Engineer: A methionine at the end of a strand, just ahead of a proline-glycine loop, marks one end of this site. The target is a bacterial sulphur oxidation protein SoxZ domain-containing protein, possibly just one domain of it: MIEKRLLNDNITIRKPVQSMVPGTRQPVYDYEVLATGIKARFDPGGTPSSRNVMGQTPKRTFRLFLNPTELKANYEIIRESDGEVFIATDVKNFWGHHLEATVEEKK

The starting design is an 85-residue minibinder: SERDIRRVERALRKLENKKAIAESEIAELSKDPQDPENKKDLKMYKKYLKGIKRNMRFLRKILRKLQNGGSASPAEVTIVRRMAQ

Predicted complex (target, then binder):
């Protein structure tokens, strides 16, 4: 596990959940607050998931470090210090020692 | 603040509506629970309902804090605003 003193931020994790529009089979997506107060570290420099082609501005991307918890691609991460919202685009598990995720800013 | 309390209450009302819809769908699907399409949809709605109940617990905790003179954290404000939309 990563030493807690190196994990200088706190995050809330929200899990995507699906239902249907009543009376139809059209999906509706929502989020469940899965965990709060999770210690984590944001490092600058992840690889942007969007390409800077056709004039699009790349979203800011970070590497997120945290100890083992339920986290997958498309989960929402909220940094508790400022309320900034991110989406996990890739999550790697290092043999149960820790997790590293690429996270992108969300609006 | 009074605005934050109103937002939490609005978010709770929206979740109550979603809960009622999910419970209604589960009841209807449960009339033929062995149908493969119904089994799939039951699993989805039960999972969704569980998430609604967790979100309601989260919001009620914030509401109690606000009613007792506390303040919501930046993450709590962000989440409440998104739930109240």
């Amino acid at each position: 596990m990563i030493e807690k003193r190196l994990l200088n931020d706190n995050i809330t994790i929200r899990k995507p959940v699906q239902s249907m529009v009543p009376g139809t089979r059209q999906p509706v997506y929502d989020y469940e607050v899965l965990a709060t107060g999770i210690k984590a570290r944001f490092d600058p420099g992840g690889t942007p998931s969007s390409r800077n082609v056709m004039g699009q501005t790349p979203k800011r991307t970070f590497r997120l470090f945290l100890n083992p918890t339920e986290l997958k691609a498309n989960y929402e991460i909220i940094r508790e210090s400022d309320g900034e919202v991110f989406i996990a685009t890739d999550v790697k598990n290092f043999w149960g020692h820790h997790l590293e995720a690429t996270v992108e800013e969300k609006k | 603040s009074e605005r934050d309390i109103r937002r939490v209450e609005r978010a709770l009302r929206k979740l109550e509506n979603k809960k009622a819809i999910a419970e209604s769908e589960i009841a209807e699907l449960s009339k033929d629970p062995q149908d493969p399409e119904n089994k799939k949809d039951l699993k989805m709605y039960k999972k969704y309902l569980k998430g609604i109940k967790r979100n309601m617990r989260f919001l009620r905790k914030i509401l109690r804090k606000l009613q007792n003179g506390g303040s919501a954290s930046p993450a709590e404000v962000t989440i409440v605003r998104r739930m109240a939309q």

How do they fit together?

Analyst: Every structure and binding effect here is computed, not measured. The binder's first helix lies by the target's P22 and D30. Its second runs along the strands carrying that methionine, M20, and E32, while its third covers the target's E76 to V85. Each candidate is compared with the parent, the best design up to that point.

Engineer: What does R54W do in the binder's second helix?

Analyst: Predicted affinity falls sharply. The parent's R54 lies against the target's E32 and forms a salt bridge with it. Tryptophan brings rigid bulk and no charge, which probably suits that acidic spot poorly, though the candidate's placement is too uncertain to read contacts from.

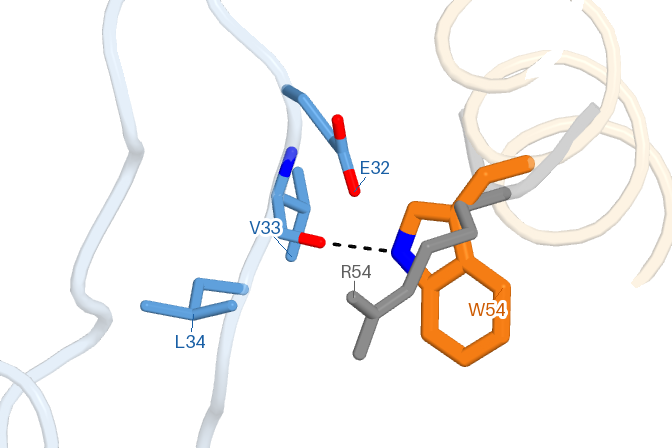
R54W beside the target's E32, V33 and L34, with the old side chain gray, the new one orange and target residues blue. The close-ups each come from a single predicted structure, whose polar contacts are dashed; the text follows the consensus of the predictions, so the two can differ.

Engineer: And Y48F, in the same helix?

Analyst: It is predicted to bind far worse. Either ring rests on the target's V17 and S19, while farther off the binder's R82 loses its salt bridge to the target's E76. The swap removes only a hydroxyl, so that group may matter, but the local contacts don't explain the loss.

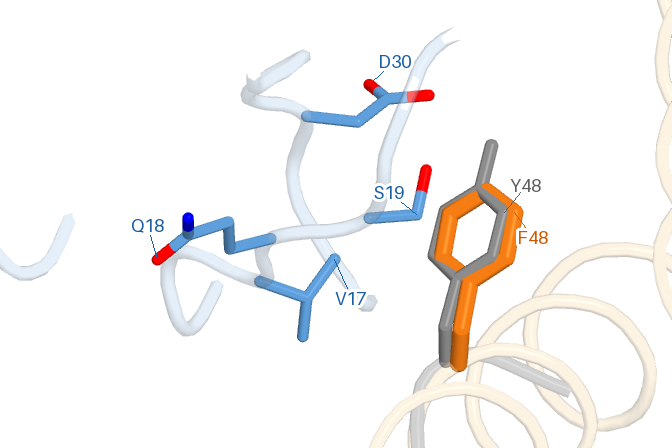
Y48F with the target's V17, Q18, S19 and D30.

Engineer: How does E25D fare in the first helix?

Analyst: It underperforms badly in silico. The binder's E25 only grazes the target's P22 and G23, and with aspartate no reliable binding mode emerges. The charge is unchanged, so shorter reach or aspartate's weaker preference for helices could be responsible.

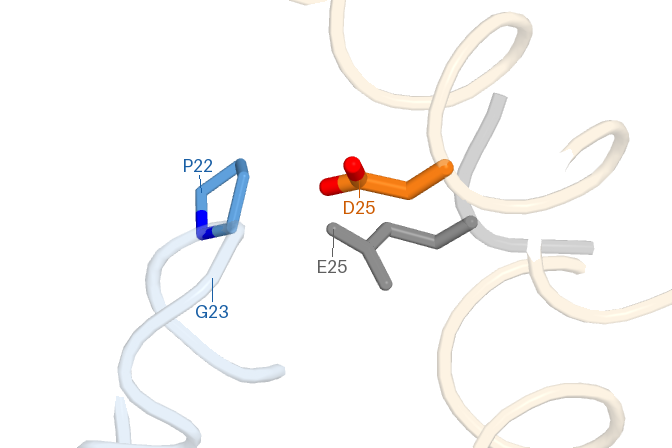
E25D near the target's P22 and G23.

Engineer: What about E37Y, in the second helix?

Analyst: That swap is predicted to be tolerated, with no real gain, so the parent stays. The binder's E37 just brushes the target's R25, and tyrosine finds no lasting partner. There seems to be little to lose here in this parent.

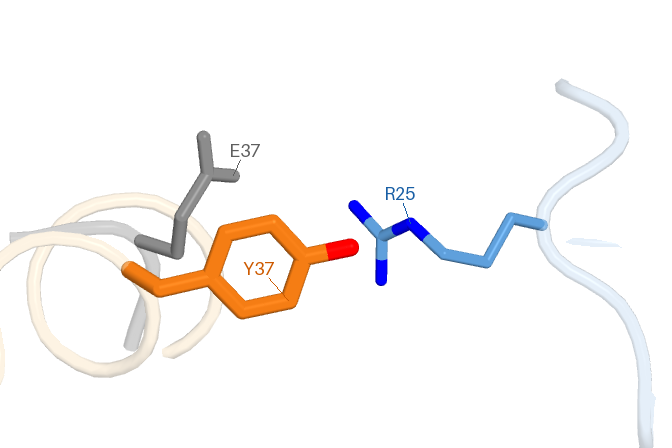
E37Y near the target's R25.

Engineer: K18E reverses a charge in the first helix. What happens?

Analyst: It is predicted to destabilize the complex severely. The binder's K18 forms a salt bridge with the target's D30. With glutamate, the binder docks differently, and E18 lies against the target's T47 and hydrogen bonds to its backbone. Repulsion from D30 plausibly disfavors the original arrangement.

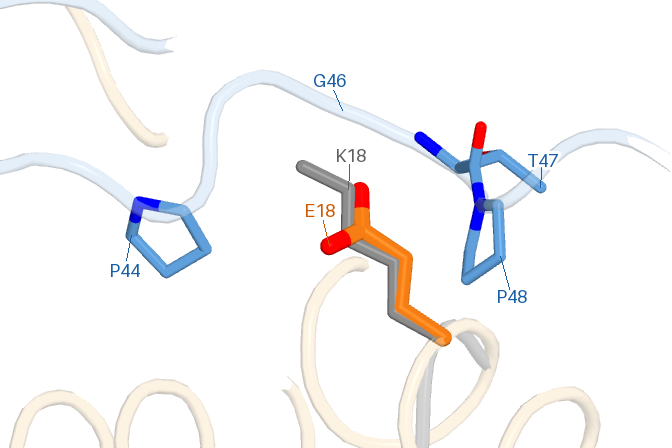
K18E with the target's P44, G46, T47 and P48, the old binder laid onto the new pose.

Engineer: How do I21S/E25R/Y48I do together?

Analyst: Predicted affinity drops steeply. The binder's S21 keeps the contact with the target's P22 and adds M20, while I48 trades the target's V17 for Q18 and M20. The new arginine touches M20 and hydrogen bonds to the target's T24 backbone, but sits close to the target's own R25. The binder's D41 loses its salt bridge to that residue, and its M44 comes away from the target's S19 and M20. Charge repulsion may contribute, though no swap can be singled out.

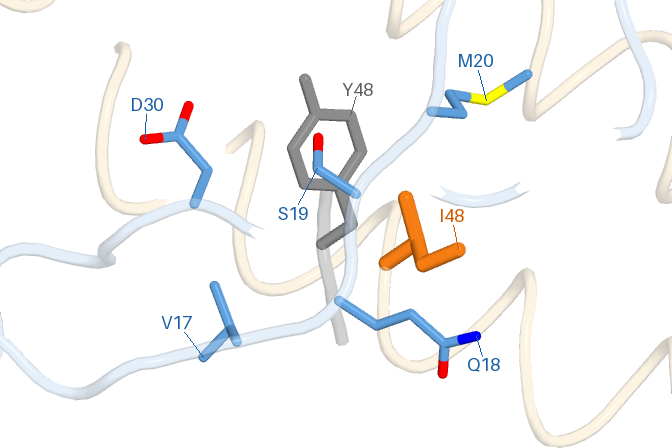
Y48I with the target's V17, Q18, S19, M20 and D30.

Engineer: And E25D/Y45K/Y48F?

Analyst: This candidate is predicted to bind worse. The binder's Y45 only skims the target's S19 and M20, whereas K45 hydrogen bonds to S19 and the M20 backbone. Its F48 stays on the target's V17 and S19, and its D25 meets the target's P22 as its I21 loses that contact. The predicted loss is milder than with E25D or Y48F alone, so lysine may compensate, but it isn't tested by itself.

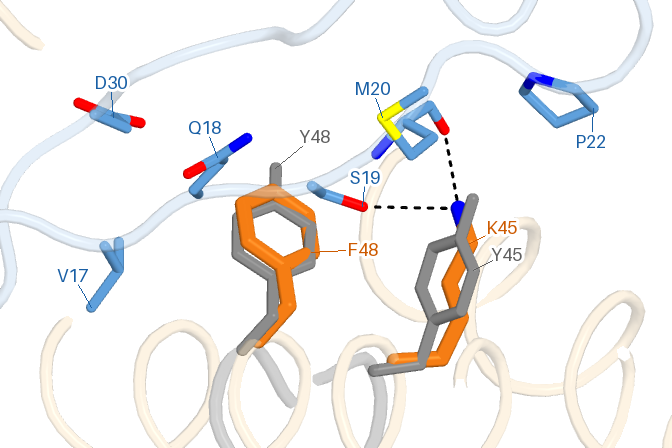
Y48F and Y45K with the target's V17, Q18, S19, M20, P22 and D30.

Engineer: What does S73I do, in the loop before the third helix?

Analyst: It outperforms the parent in silico and becomes the new parent. The binder's serine has no stable contact, while isoleucine settles against the target's E80. Glutamate has a nonpolar stem beneath its charge, and a branched hydrocarbon side chain probably gains by covering it.

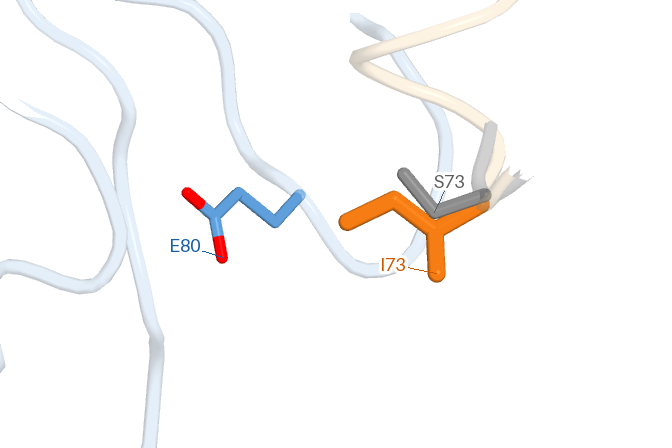
S73I beside the target's E80.

Engineer: From there, how does E25K/E37W/I73Y compare?

Analyst: Predicted affinity falls. The binder's K25 loses glutamate's faint loop contact, W37 only grazes the target's R25, and Y73 gives up the target's E80. The binder's Y48 and A75 also leave the target's V17 and I78, and its R82 loses the bridge to the target's E76. The larger side chains seem to add nothing, but their effects can't be separated.

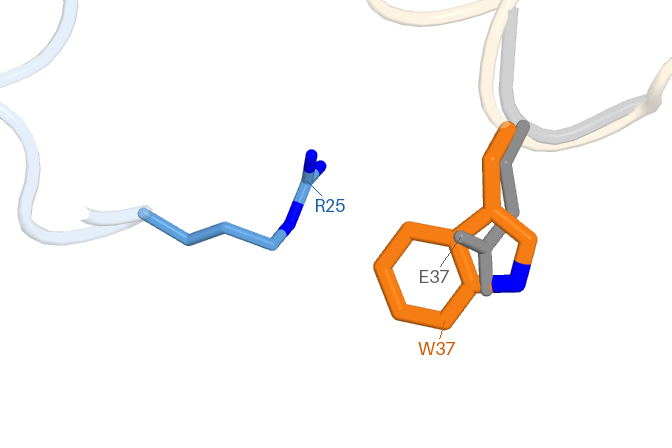
E37W near the target's R25.

Engineer: What about E25M?

Analyst: It is predicted to be damaging. Methionine makes no persistent contact, where the binder's glutamate lightly touches the target's P22 and G23. Aspartate keeps the charge and methionine roughly keeps the length, yet both underperform in silico, suggesting that this position needs the two together.

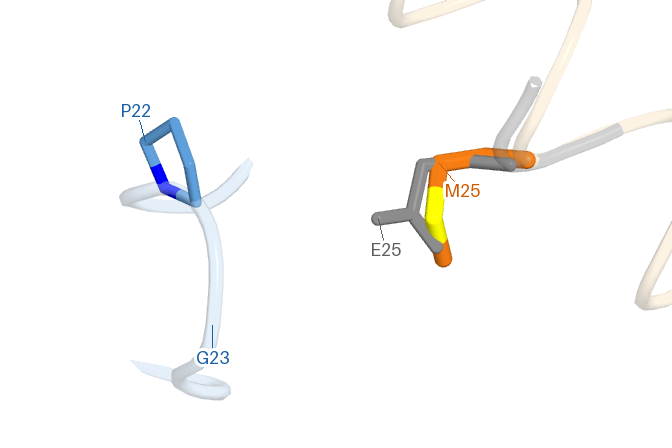
E25M near the target's P22 and G23.

Engineer: And G51K/R54Y/P74M, across the second and third helices?

Analyst: The combination is predicted to bind much worse. In the parent, G51 sits at the fringe of the target's E32, R54 pairs with that glutamate, and P74 rests on the target's S81 and D82. The candidate has no dependable placement. Losing the salt bridge would fit the R54W result, but crowding by lysine or removal of the rigid proline could also count.

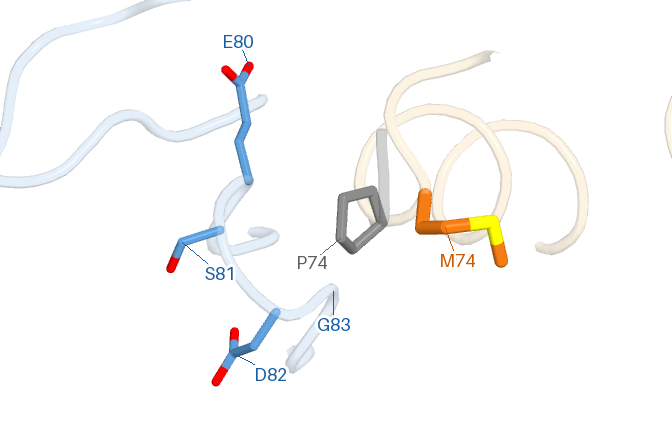
P74M with the target's E80, S81, D82 and G83, the variant laid onto the earlier design's pose.

Engineer: What comes of L29F/Y45Q/G51A, in the first two helices?

Analyst: Predicted affinity rises, and all three swaps join the parent. The binder's F29 reaches the target's M20, which leucine does not steadily contact. Q45 turns tyrosine's glancing touch into a hydrogen bond with the target's S19 and close contact with M20. A51 sets a methyl against the target's V17 and E32, where glycine hardly reaches.

Elsewhere, the binder's N38 and Y48 gain hydrogen bonds to the target's R25 and D30 respectively, and its D41 meets M20. Enclosing the methionine and steadying the helix with alanine are plausible benefits, but the credit belongs to the set.

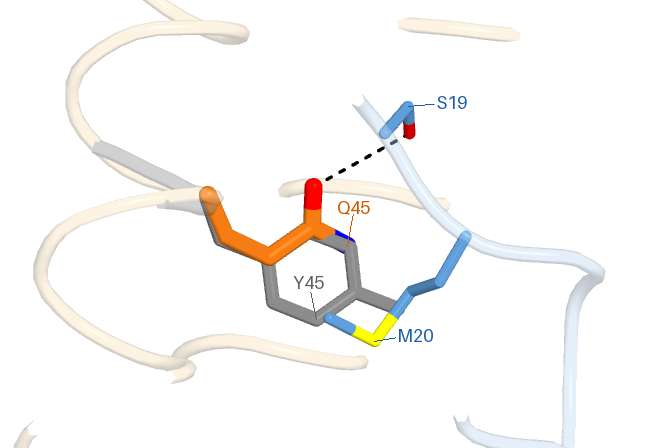
Y45Q beside the target's S19 and M20.

Engineer: How does R82V do in the third helix?

Analyst: It is predicted to be highly damaging. The binder's R82 bridges to the target's E76 and lies on V85, despite the positive R14 and K106 nearby. Valine merely brushes R14. The binder shifts, and its I73, P74 and A75 lose the target's E80, S81 and I78 respectively. Arginine's reach and salt bridge apparently outweigh any repulsion.

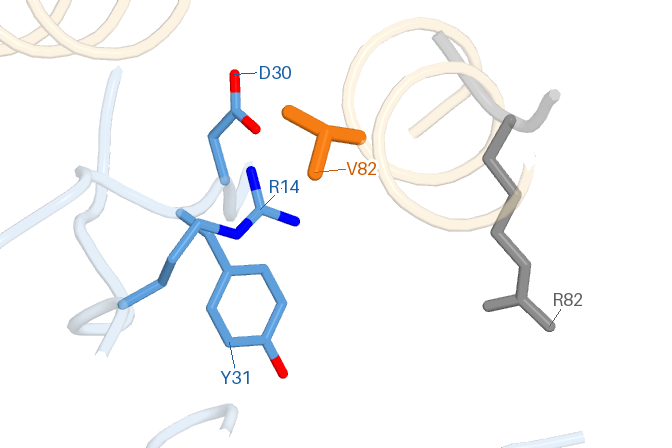
R82V with the target's R14, D30 and Y31, the old binder laid onto the new pose.

Engineer: And F29Q/Y48S/A75K, one in each helix?

Analyst: They are predicted to destabilize the complex greatly. The binder's Q29 lets go of the target's M20, and S48 scarcely reaches the target's V17 and S19 and loses tyrosine's bond to D30. K75 gains a salt bridge to the target's E80 but leaves I78. Other contacts rearrange, with the binder's F58, I73 and I79 losing the target's T36, E80 and T12. One new charge pair seems unable to offset the lost packing, though no swap is isolated.

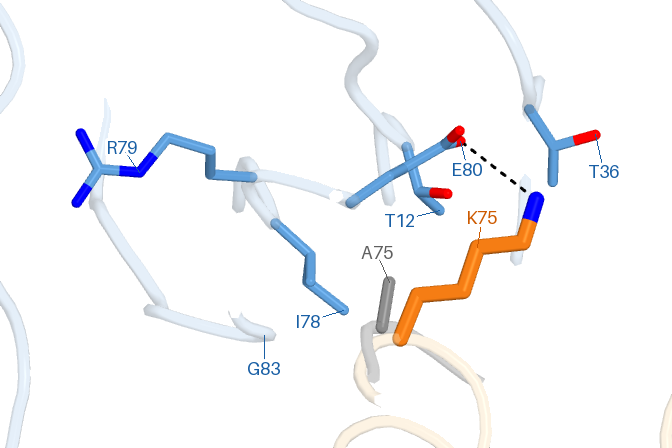
A75K with the target's T12, T36, I78, R79, E80 and G83.

Engineer: What is the result for E25F/E37Q/I79F?

Analyst: It underperforms by a wide margin in silico. In this parent, E25 hydrogen bonds to the target's G23 backbone and E37 forms a salt bridge with the target's R25. F25 trades the first bond for nonpolar contact with the target's M20 and P22, and Q37 still touches the arginine but lacks the charge. The binder's F79 meets the target's R14 and V33 instead of isoleucine's partners, T12 and I78. Any of these changes could contribute.

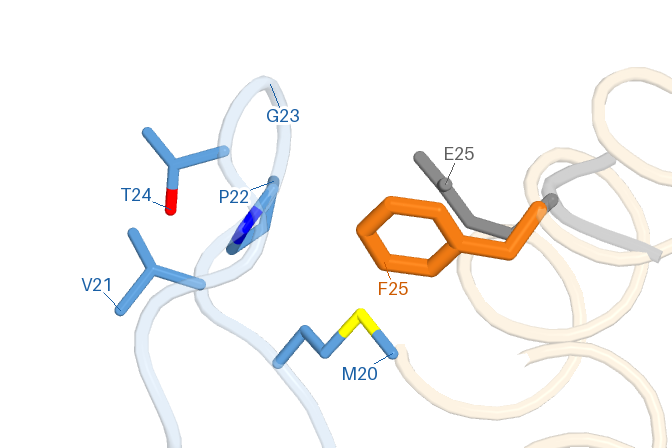
E25F with the target's M20, V21, P22, G23 and T24.

Engineer: What about I21L, in the first helix?

Analyst: Predicted affinity is essentially unchanged, and the parent keeps isoleucine. Both side chains lie against the target's P22, whose ring seems to accept either branching pattern.

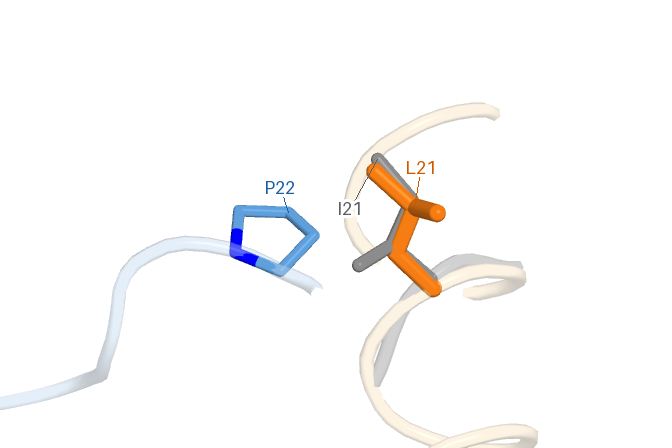
I21L beside the target's P22.

Engineer: And A51P, in the second helix?

Analyst: It is predicted to bind worse. Proline keeps alanine's contacts with the target's V17 and E32, but the binder's F29 leaves the target's M20, and its E37 and N38 lose their bonds to the target's R25. Proline lacks the backbone hydrogen that a helix relies on, so a distortion may spread to those contacts.

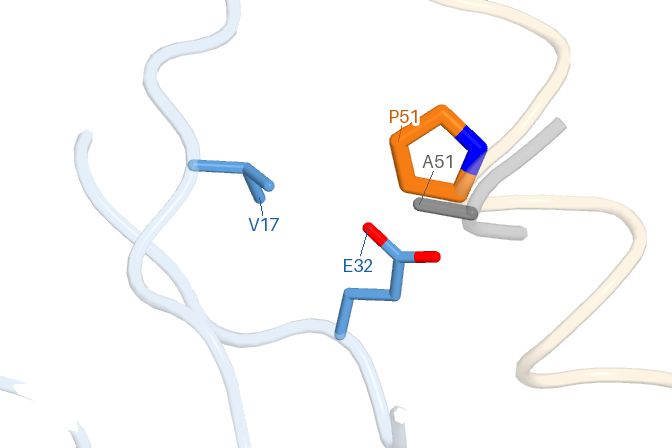
A51P with the target's V17 and E32.

Engineer: Which design comes out best overall?

Analyst: The one carrying L29F/Y45Q/G51A/S73I, which is predicted to bind far better than the start and has a confidently modelled interface: SERDIRRVERALRKLENKKAIAESEIAEFSKDPQDPENKKDLKMQKKYLKAIKRNMRFLRKILRKLQNGGSAIPAEVTIVRRMAQ

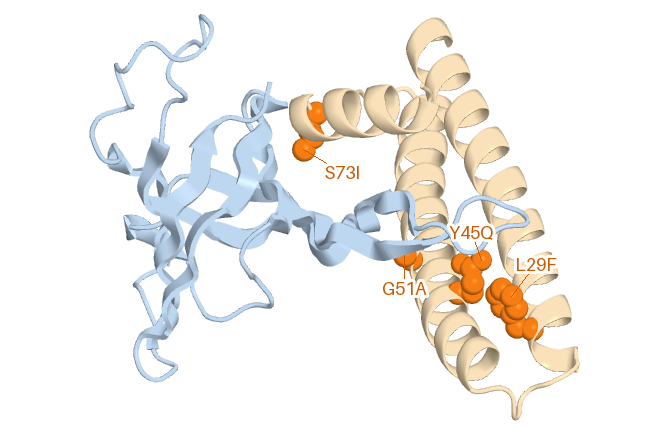
The whole final complex, with the target pale blue, the binder pale orange and side chains that differ from the start as orange spheres.

Engineer: So what does this target want from a binder?

Analyst: The predictions favor long positive side chains at binder positions 18, 54 and 82, facing the target's D30, E32 and E76. They favor glutamate at 25 by the target's G23 backbone, and tyrosine at 48, covering the target's V17 and S19 while bonding to D30. A branched nonpolar residue suits 21, against the target's P22, and 73, against its E80.

As a group, phenylalanine at 29 and glutamine at 45 around the target's M20, with alanine at 51, are favored. The best model also sets the binder's E37, N38 and D41 around the target's R25, its N55 and T78 on target backbone, and its M44, F58, P74, A75 and I79 in close packing, although none of these is shown to be essential alone.

The predictions argue against removing or reversing the three positive charges, shortening or neutralizing the glutamate at 25, dropping the hydroxyl at 48, and putting proline into the second helix at 51.